# Fitting a minibinder to Cas2, side chain by side chain

Our target is Cas2 from Sphaerotilus, a CRISPR-associated endonuclease, and our design is an 86-residue minibinder.

The target sequence: MKPRLWTLSYDISTPRRLRRVAKLAELHGERVQKSLFLCMLAHDAVTALHQRLDDTMDPDDDRALLRPICRACRNATRTQGEGGHPERQEPFWII

The starting binder: PPDAIVTFYQRGERVVADIRDKDGNTGRATLSPNLSRIIREAVELVKDGDLSEADLRFALALVAHSKFPGFNLSNAEYDISALLSQ

Co-folded model of the target and the binder:
């Protein structure tokens, strides 16, 4: 399957977890800003990255957002007035 | 008219960004090899119809904000014609 372009952003509360999350992000993409990466990821790689982030982060103190850049695909409008054609979205994760 | 024009193009394996604002100030940034590869792959997605030009410009705007913090980019234009033609 073709890879897609994603952003990964995060806010990690401890230095140890921050280093671990940053290393995961570096394996999958390139830093473009503090705590923001551009990642070229196939579907399986996105799923693996999500699982690794979830395993690393503290859900009470940390946050991450893994989103596809393809806004047209993510925001494809469901046509509700025409009989409810559903809009297609790429999944994203608030972790 | 835009407050700045950021032009992205390829030089060898690297992607380069040039900026010129309405006051004539200029800047240039050569992107890292890994970021250049990600952008080249994104360009191929655009050529294949799997990513829009607008979505590519959005990704490049994130890069430009990082590389040109001294410029006003709130109403910038992103010229990607050279990337798409290479």
């Amino acid at each position: 399957m073709k890879p897609r372009l994603w952003t990964l952003s995060y806010d990690i509360s401890t230095p140890r977890r921050l280093r671990r999350v940053a290393k995961l992000a570096e394996l999958h993409g390139e830093r473009v800003q503090k705590s923001l990466f551009l990642c070229m990821l196939a579907h399986d790689a996105v799923t693996a990255l999500h699982q690794r982030l979830d395993d690393t982060m503290d859900p009470d103190d940390d946050r991450a957002l893994l989103r596809p850049i393809c806004r047209a695909c993510r925001n494809a409008t469901r046509t509700q007035g025409e009989g409810g054609h559903p809009e297609r979205q790429e999944p994203f994760w608030i972790i | 008219p835009p407050d700045a024009i950021v032009t992205f193009y390829q030089r060898g394996e690297r992607v380069v960004a040039d900026i010129r604002d309405k006051d004539g100030n200029t800047g240039r940034a050569t992107l890292s090899p890994n970021l250049s590869r990600i952008i080249r792959e994104a360009v191929e997605l655009v050529k294949d119809g799997d990513l829009s030009e607008a979505d590519l410009r959005f990704a490049l705007a994130l890069v430009a904000h990082s590389k040109f913090p001294g410029f006003n980019l709130s109403n910038a234009e992103y010229d990607i014609s050279a990337l798409l033609s290479q």

The site is a sheet surface and its neighboring loops. On the target, Leu5, Val32, Leu36, Leu38, Met40 and Ile69 offer hydrophobic side chains, with the charged Lys2, Arg4, Glu30 and Arg71 around them. The binder meets this surface mainly with two helices. Everything we will see, structures and binding effects alike, is predicted from computer models of the interface rather than measured.

## Round 1: I38L/D50G/D55E

I38L/D50G/D55E is expected to reduce affinity, so the starting design remains the current lead. The binder's longer Glu55 gains a salt bridge to the target's Arg4 but gives up a hydrogen bond to the Arg71 backbone. Gly50 cannot keep the salt bridge to target Lys2, and binder Leu38 slips off Met40. Hydrogen bonds to the target's Glu30 also disappear. The new contacts apparently do not repay these losses.

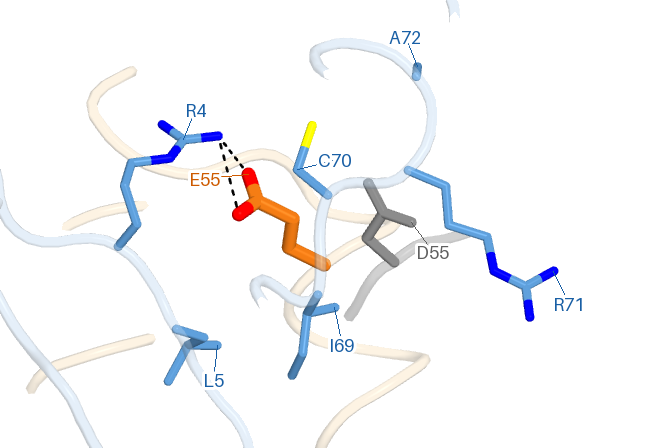
D55E near target Arg4, Ile69 and Arg71, with the old side chain gray, the new one orange and target residues blue. Here and below, any dashes link polar atoms that lie close in one sampled model; the discussion ignores those that don't recur across predictions.

## Round 2: D55E/F58Y/L62N/V63L

With D55E/F58Y/L62N/V63L, predicted binding is greatly reduced. All four sit on the binder's second helix, which runs from the target's Ile69 to its Val32. No reliable bound arrangement emerges, so we have no new contacts to read and cannot single out a change.

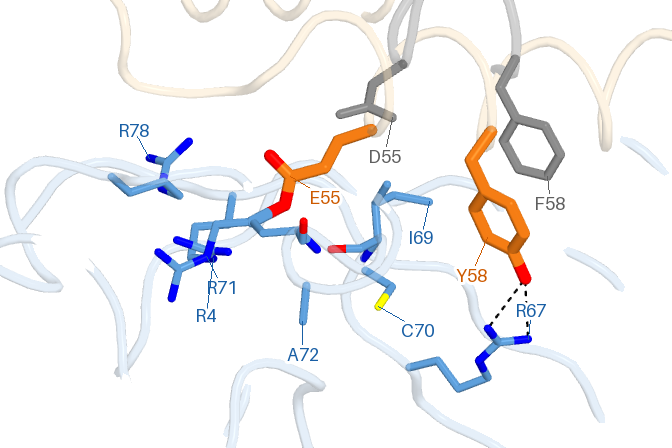
D55E and F58Y beside target Ile69, Cys70 and Arg71.

## Round 3: S32K/I38S/E41F

S32K/I38S/E41F scores far below the current lead. There, binder Ser32 hydrogen-bonds to target Glu30, while Ile38 and Glu41 lean on Met40. The variant cannot be placed with confidence. A small polar serine would plausibly leave the target's Leu38 and Met40 poorly covered, but that change is not isolated.

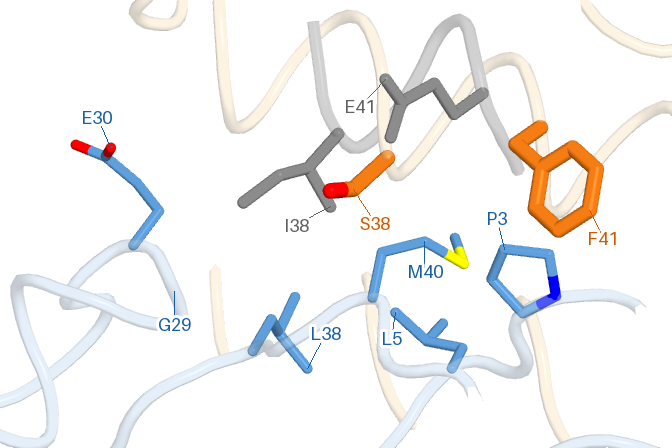
I38S and E41F with target Leu38 and Met40.

## Round 4: E41D/L45Y/D55G/A59L

The modelled interface deteriorates sharply with E41D/L45Y/D55G/A59L, and the binder's position becomes uncertain. These positions normally touch the target's Met40, Leu38 and the stretch from Ile69 to Arg71. Glycine removes a hydrogen-bonding side chain, while tyrosine and leucine add bulk, and any of this could contribute.

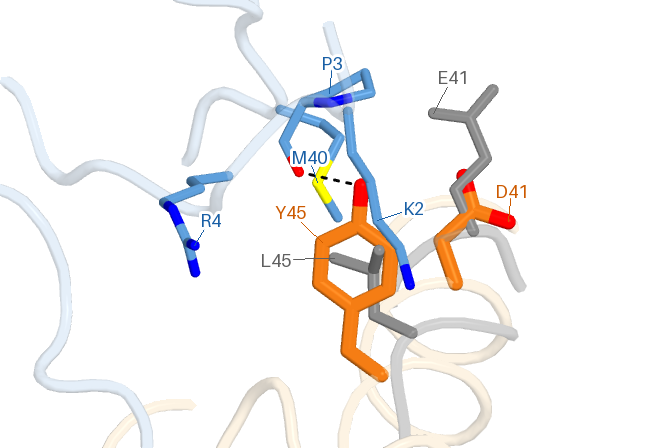
L45Y and E41D near target Lys2 and Met40.

## Round 5: F58Y

F58Y is expected to enhance affinity, and it becomes the current lead. On the binder's second helix, the ring rests against target Ile69 both before and after. The added hydroxyl may suit a partly exposed edge near Arg71, although no new hydrogen bond appears to explain the gain.

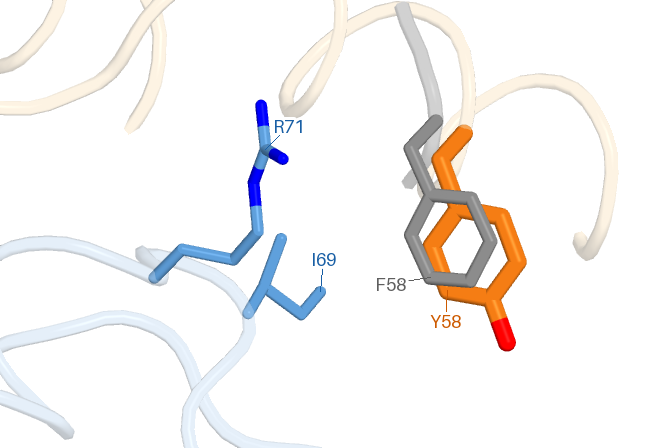
F58Y alongside target Ile69 and Arg71.

## Round 6: V16I/S66K/K67E/Q86N

Predicted binding is improved by V16I/S66K/K67E/Q86N, and we carry all four forward. Only binder position 66 touches the target steadily: serine hydrogen-bonds to the Val32 backbone, whereas lysine lies against that valine, presumably using its hydrocarbon stem. Some contacts go, including binder Leu62's backbone hydrogen bond to Gln33. The credit belongs to the set as a whole.

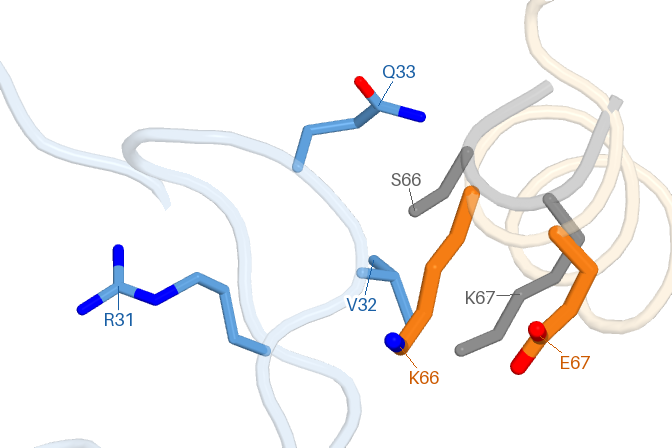
S66K and K67E near target Arg31, Val32 and Gln33.

## Round 7: N34V

N34V leaves predicted binding essentially unchanged, and the current lead keeps its asparagine. This first-helix position trades a hydrogen bond to target Glu30 for nonpolar contact with the same residue, while binder Lys66 picks up a hydrogen bond to the Arg31 backbone. The exchange seems to come out even.

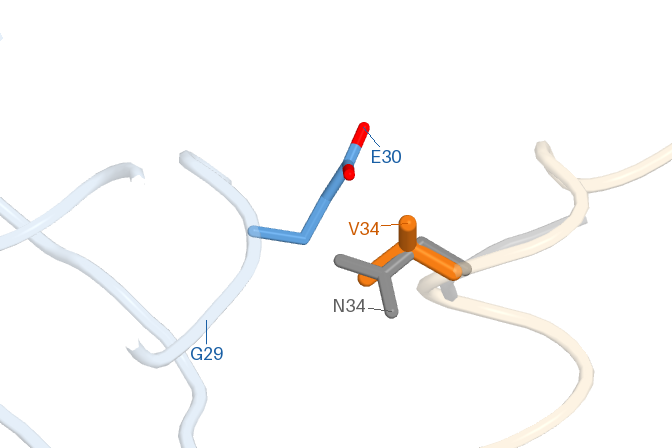
N34V next to target Gly29 and Glu30.

## Round 8: A42I/Y58F/L62I/K66R

A42I/Y58F/L62I/K66R is expected to hurt considerably, and the model settles on no dependable complex. The set undoes the tyrosine from round 5. It also puts isoleucine where binder Ala42 only grazes target Leu5 and Met40, and where Leu62 meets Val32 and Leu36. Branching near the helix backbone may fit poorly there.

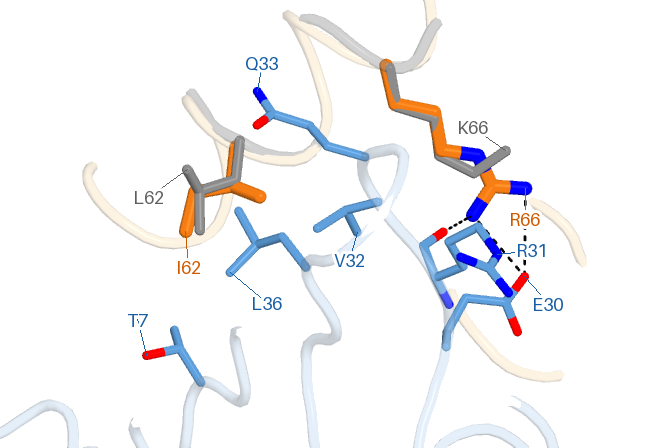
L62I and K66R with target Val32, Gln33 and Leu36.

## Round 9: G27A/R28T/H65R

G27A/R28T/H65R scores above the current lead and takes its place. Binder positions 27 and 28, on a strand, have no lasting contact with the target, and position 65 only brushes Gln33 as either histidine or arginine. The contacts do not explain this gain; an effect on the binder's own fold is one possibility.

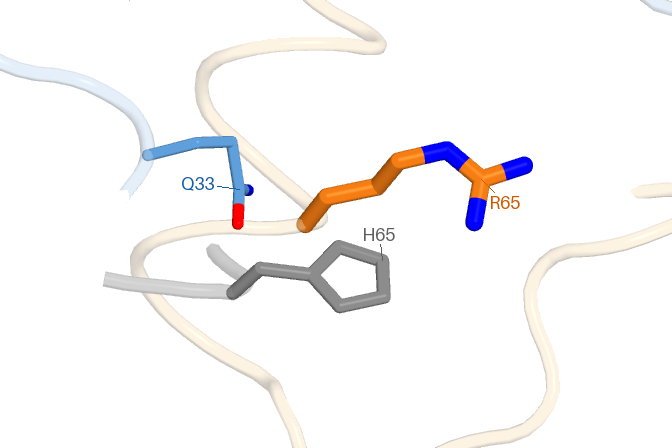
H65R beside target Gln33.

## Round 10: G49D/Y58Q/L62I/K66E

Under G49D/Y58Q/L62I/K66E, the modelled interface deteriorates badly, leaving no trustworthy placement. The binder loses the ring that covers target Ile69 and reverses the charge beside Val32. It also swaps a flexible loop glycine and reshapes Leu62, so we cannot separate the causes.

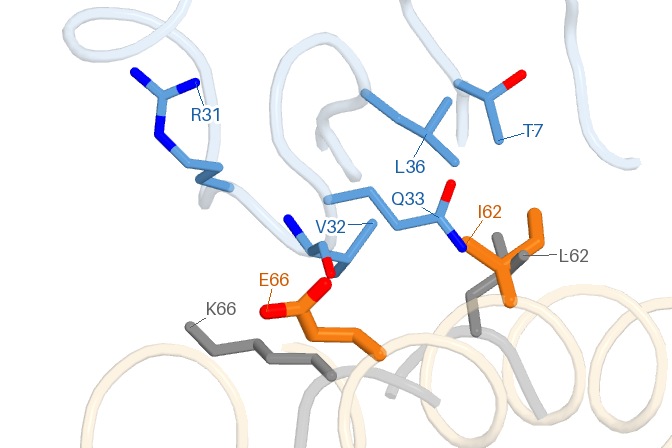
L62I and K66E near target Arg31, Val32 and Leu36.

## Round 11: N34S/L45F/D50Y/K66M

We see a large drop in predicted binding for N34S/L45F/D50Y/K66M. In the current lead, binder Asn34 hydrogen-bonds to target Gly29 and Glu30, and Leu45 and Asp50 both meet Lys2. Tyrosine cannot replace the aspartate's salt bridge, which may matter, but the variant's docking is too uncertain to tell.

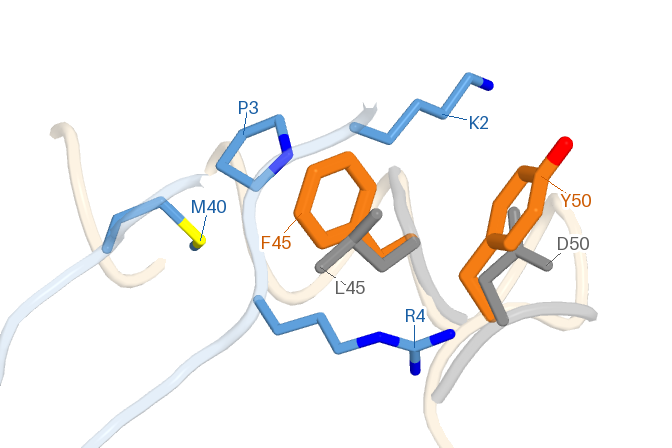
L45F and D50Y around target Lys2, Arg4 and Met40.

## Round 12: A42F/A61H/L62F

A42F/A61H/L62F is expected to reduce affinity greatly. Binder Ala42 and Leu62 touch the target only lightly, and Ala61 has no steady contact. Three rings in their place yield no convincing complex, which suggests that light contact need not mean spare room.

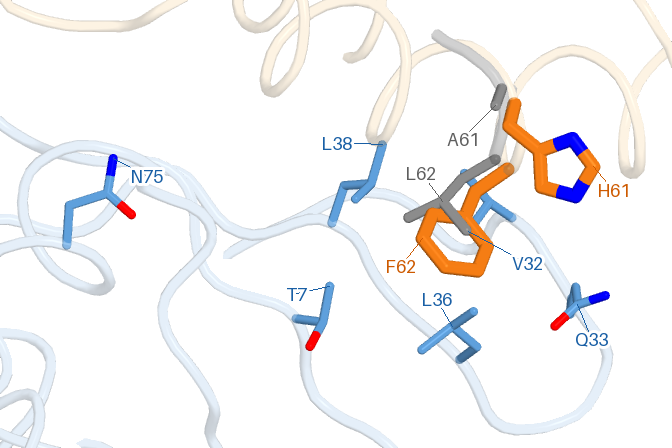
L62F and A61H near target Val32, Gln33 and Leu36.

## Round 13: A59V

A59V scores below the current lead. The binder's alanine touches target Leu38, and valine reaches Leu5 and Ile69 as well, yet binder Asp55 loses its packing against Arg71. Valine is less comfortable in a helix, and its bulk may nudge this one out of place. More contacts need not mean a better fit.

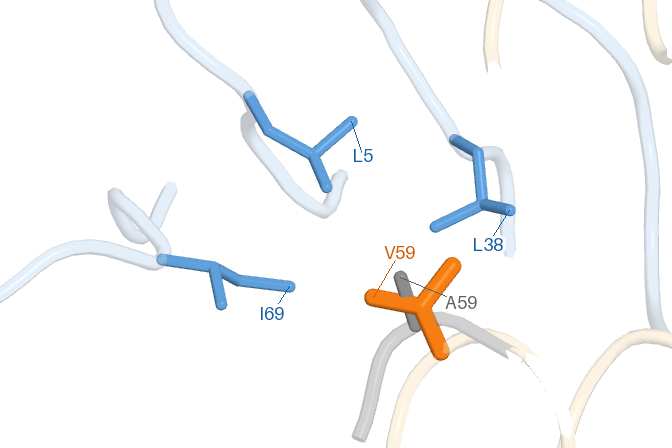
A59V among target Leu5, Leu38 and Ile69.

## Round 14: K66E

On its own, K66E is expected to hurt. The binder's glutamate still lies against target Val32 and adds Gln33, but the first helix rearranges its contacts, with Ile38 leaving Met40. An acid may be less welcome in the neighborhood of target Glu30, though no direct repulsion shows up.

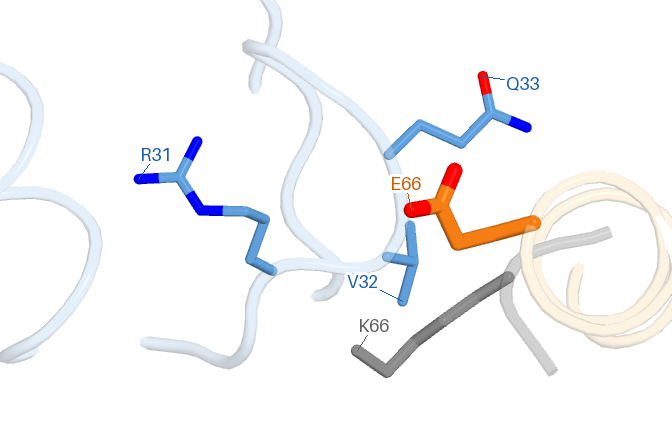
K66E with target Arg31, Val32 and Gln33.

## Round 15: L35K

Predicted binding is strongly reduced by L35K. You might expect a lysine on the first helix to pair with target Glu30, but it only rests against that residue, as leucine does, and binder Ser32 loses its hydrogen bond there. The likely cost is a charge without a partner beside the target's hydrophobic Val32 and Leu38.

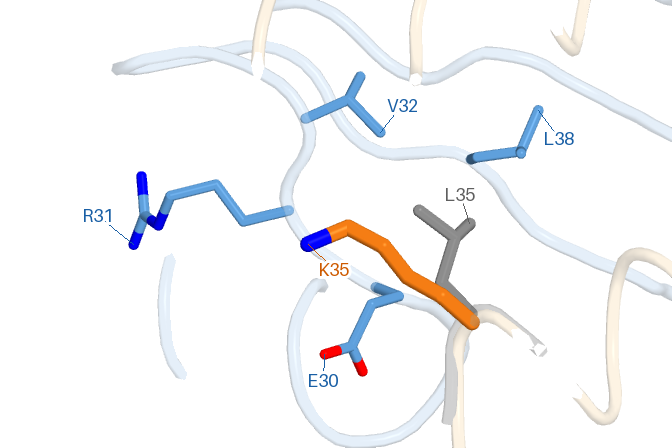
L35K near target Glu30, Val32 and Leu38.

## Round 16: Y58K

With Y58K, the modelled interface deteriorates. The binder's lysine keeps contact with target Ile69 but brings a positive charge close to Arg71. Repulsion, along with the loss of a broad ring, would account for the preference for tyrosine.

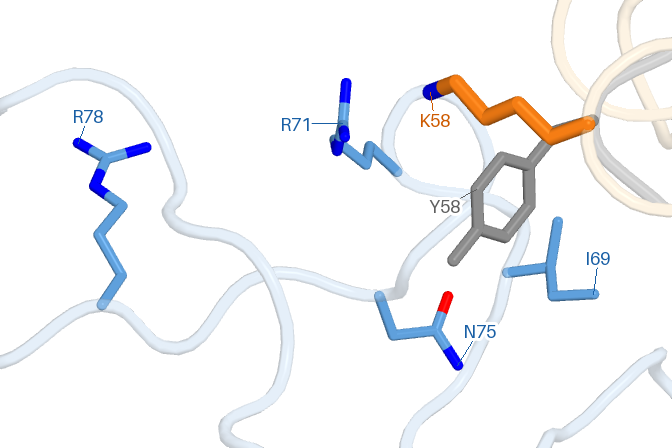
Y58K beside target Ile69 and Arg71.

## Round 17: L51F/D55E/Y58T/L62G

L51F/D55E/Y58T/L62G falls far below the current lead in predicted binding, and its bound position is unresolved. The set lengthens binder Asp55, which fits against the target from Ile69 to Arg71, and shrinks the ring over Ile69. Glycine may also loosen the second helix, while phenylalanine adds bulk near target Leu5.

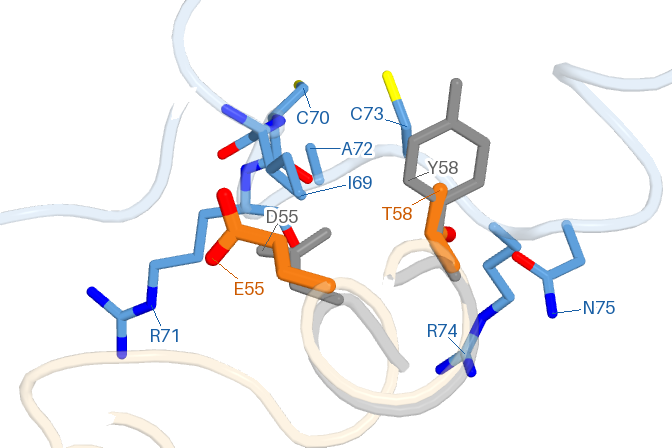
D55E and Y58T near target Ile69, Cys70 and Arg71, with the variant laid onto the earlier design's pose.

## Round 18: N34Q/I38Q/L45I/Y58S

N34Q/I38Q/L45I/Y58S is expected to weaken binding severely, and no credible placement is found. Polar side chains replace both the binder's isoleucine over target Leu38 and Met40 and its tyrosine over Ile69. Losing hydrophobic cover on both helices is a reasonable explanation, though the other two changes may contribute.

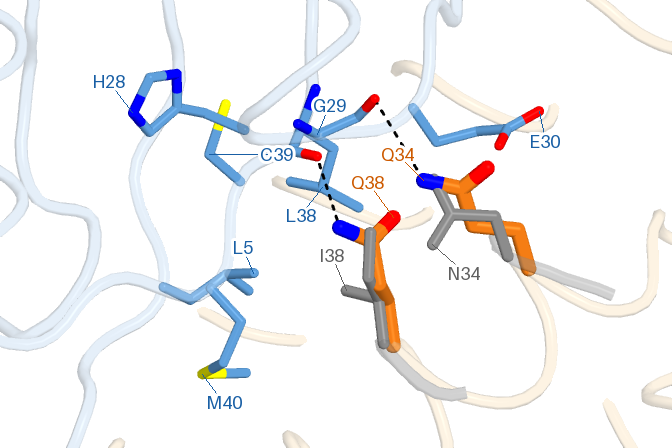
I38Q and N34Q with target Gly29, Glu30, Leu38 and Met40.

## Round 19: E41D/K66Q/Y78A

E41D/K66Q/Y78A scores far below the current lead. Binder Asp41 and Gln66 keep their predecessors' contacts with target Met40 and Val32, but Asp55 loses both its hydrogen bond and its packing at Arg71. Binder Tyr78 has no steady target contact, so removing its ring may act through the fold; the contacts alone leave the cause open.

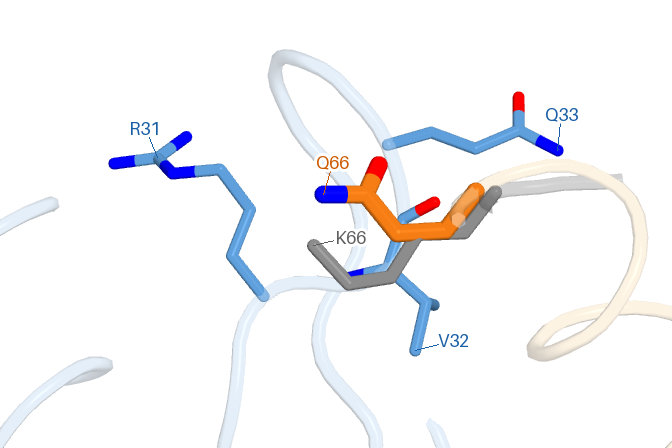
K66Q near target Arg31, Val32 and Gln33.

## What this target wants

The best design is the one from round 9, carrying V16I/G27A/R28T/F58Y/H65R/S66K/K67E/Q86N. It has a confidently modelled interface, and its predicted binding is far better than the start's.

The final binder: PPDAIVTFYQRGERVIADIRDKDGNTATATLSPNLSRIIREAVELVKDGDLSEADLRYALALVARKEFPGFNLSNAEYDISALLSN

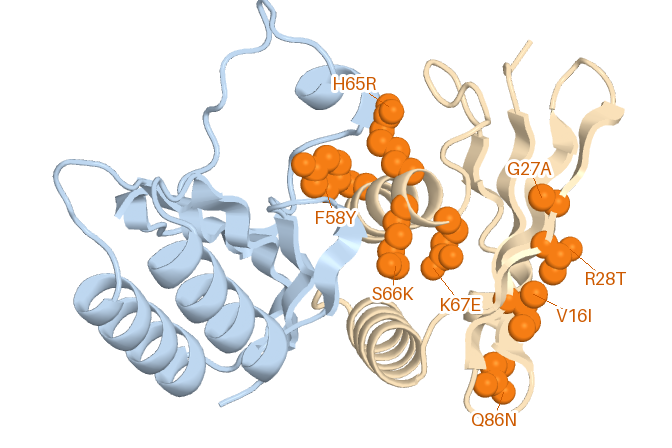
The final complex, with the target pale blue, the binder pale orange and side chains that differ from the start as orange spheres.

The predictions favor hydrophobic cover over the sheet, with polar contacts at its edges. Single changes give the clearest evidence. Binder position 58 prefers tyrosine over target Ile69, position 59 a small alanine against Leu38, position 35 leucine rather than lysine beside Glu30, and position 66 lysine rather than glutamate against Val32. Position 34 accepts asparagine or valine.

The rest of the interface is not tested one change at a time, but the favored designs all keep it. Binder Ile38, Glu41 and Leu45 cover target Met40, Asp48 and Asp50 pair with Lys2, Ser32 hydrogen-bonds to Glu30, and the short Asp55 reaches the Arg71 backbone.

The predictions argue against a positive charge at binder positions 35 or 58, an acid at 66, and extra bulk at 59. They also disfavor replacing several interface residues together: here, every such set lowers predicted binding.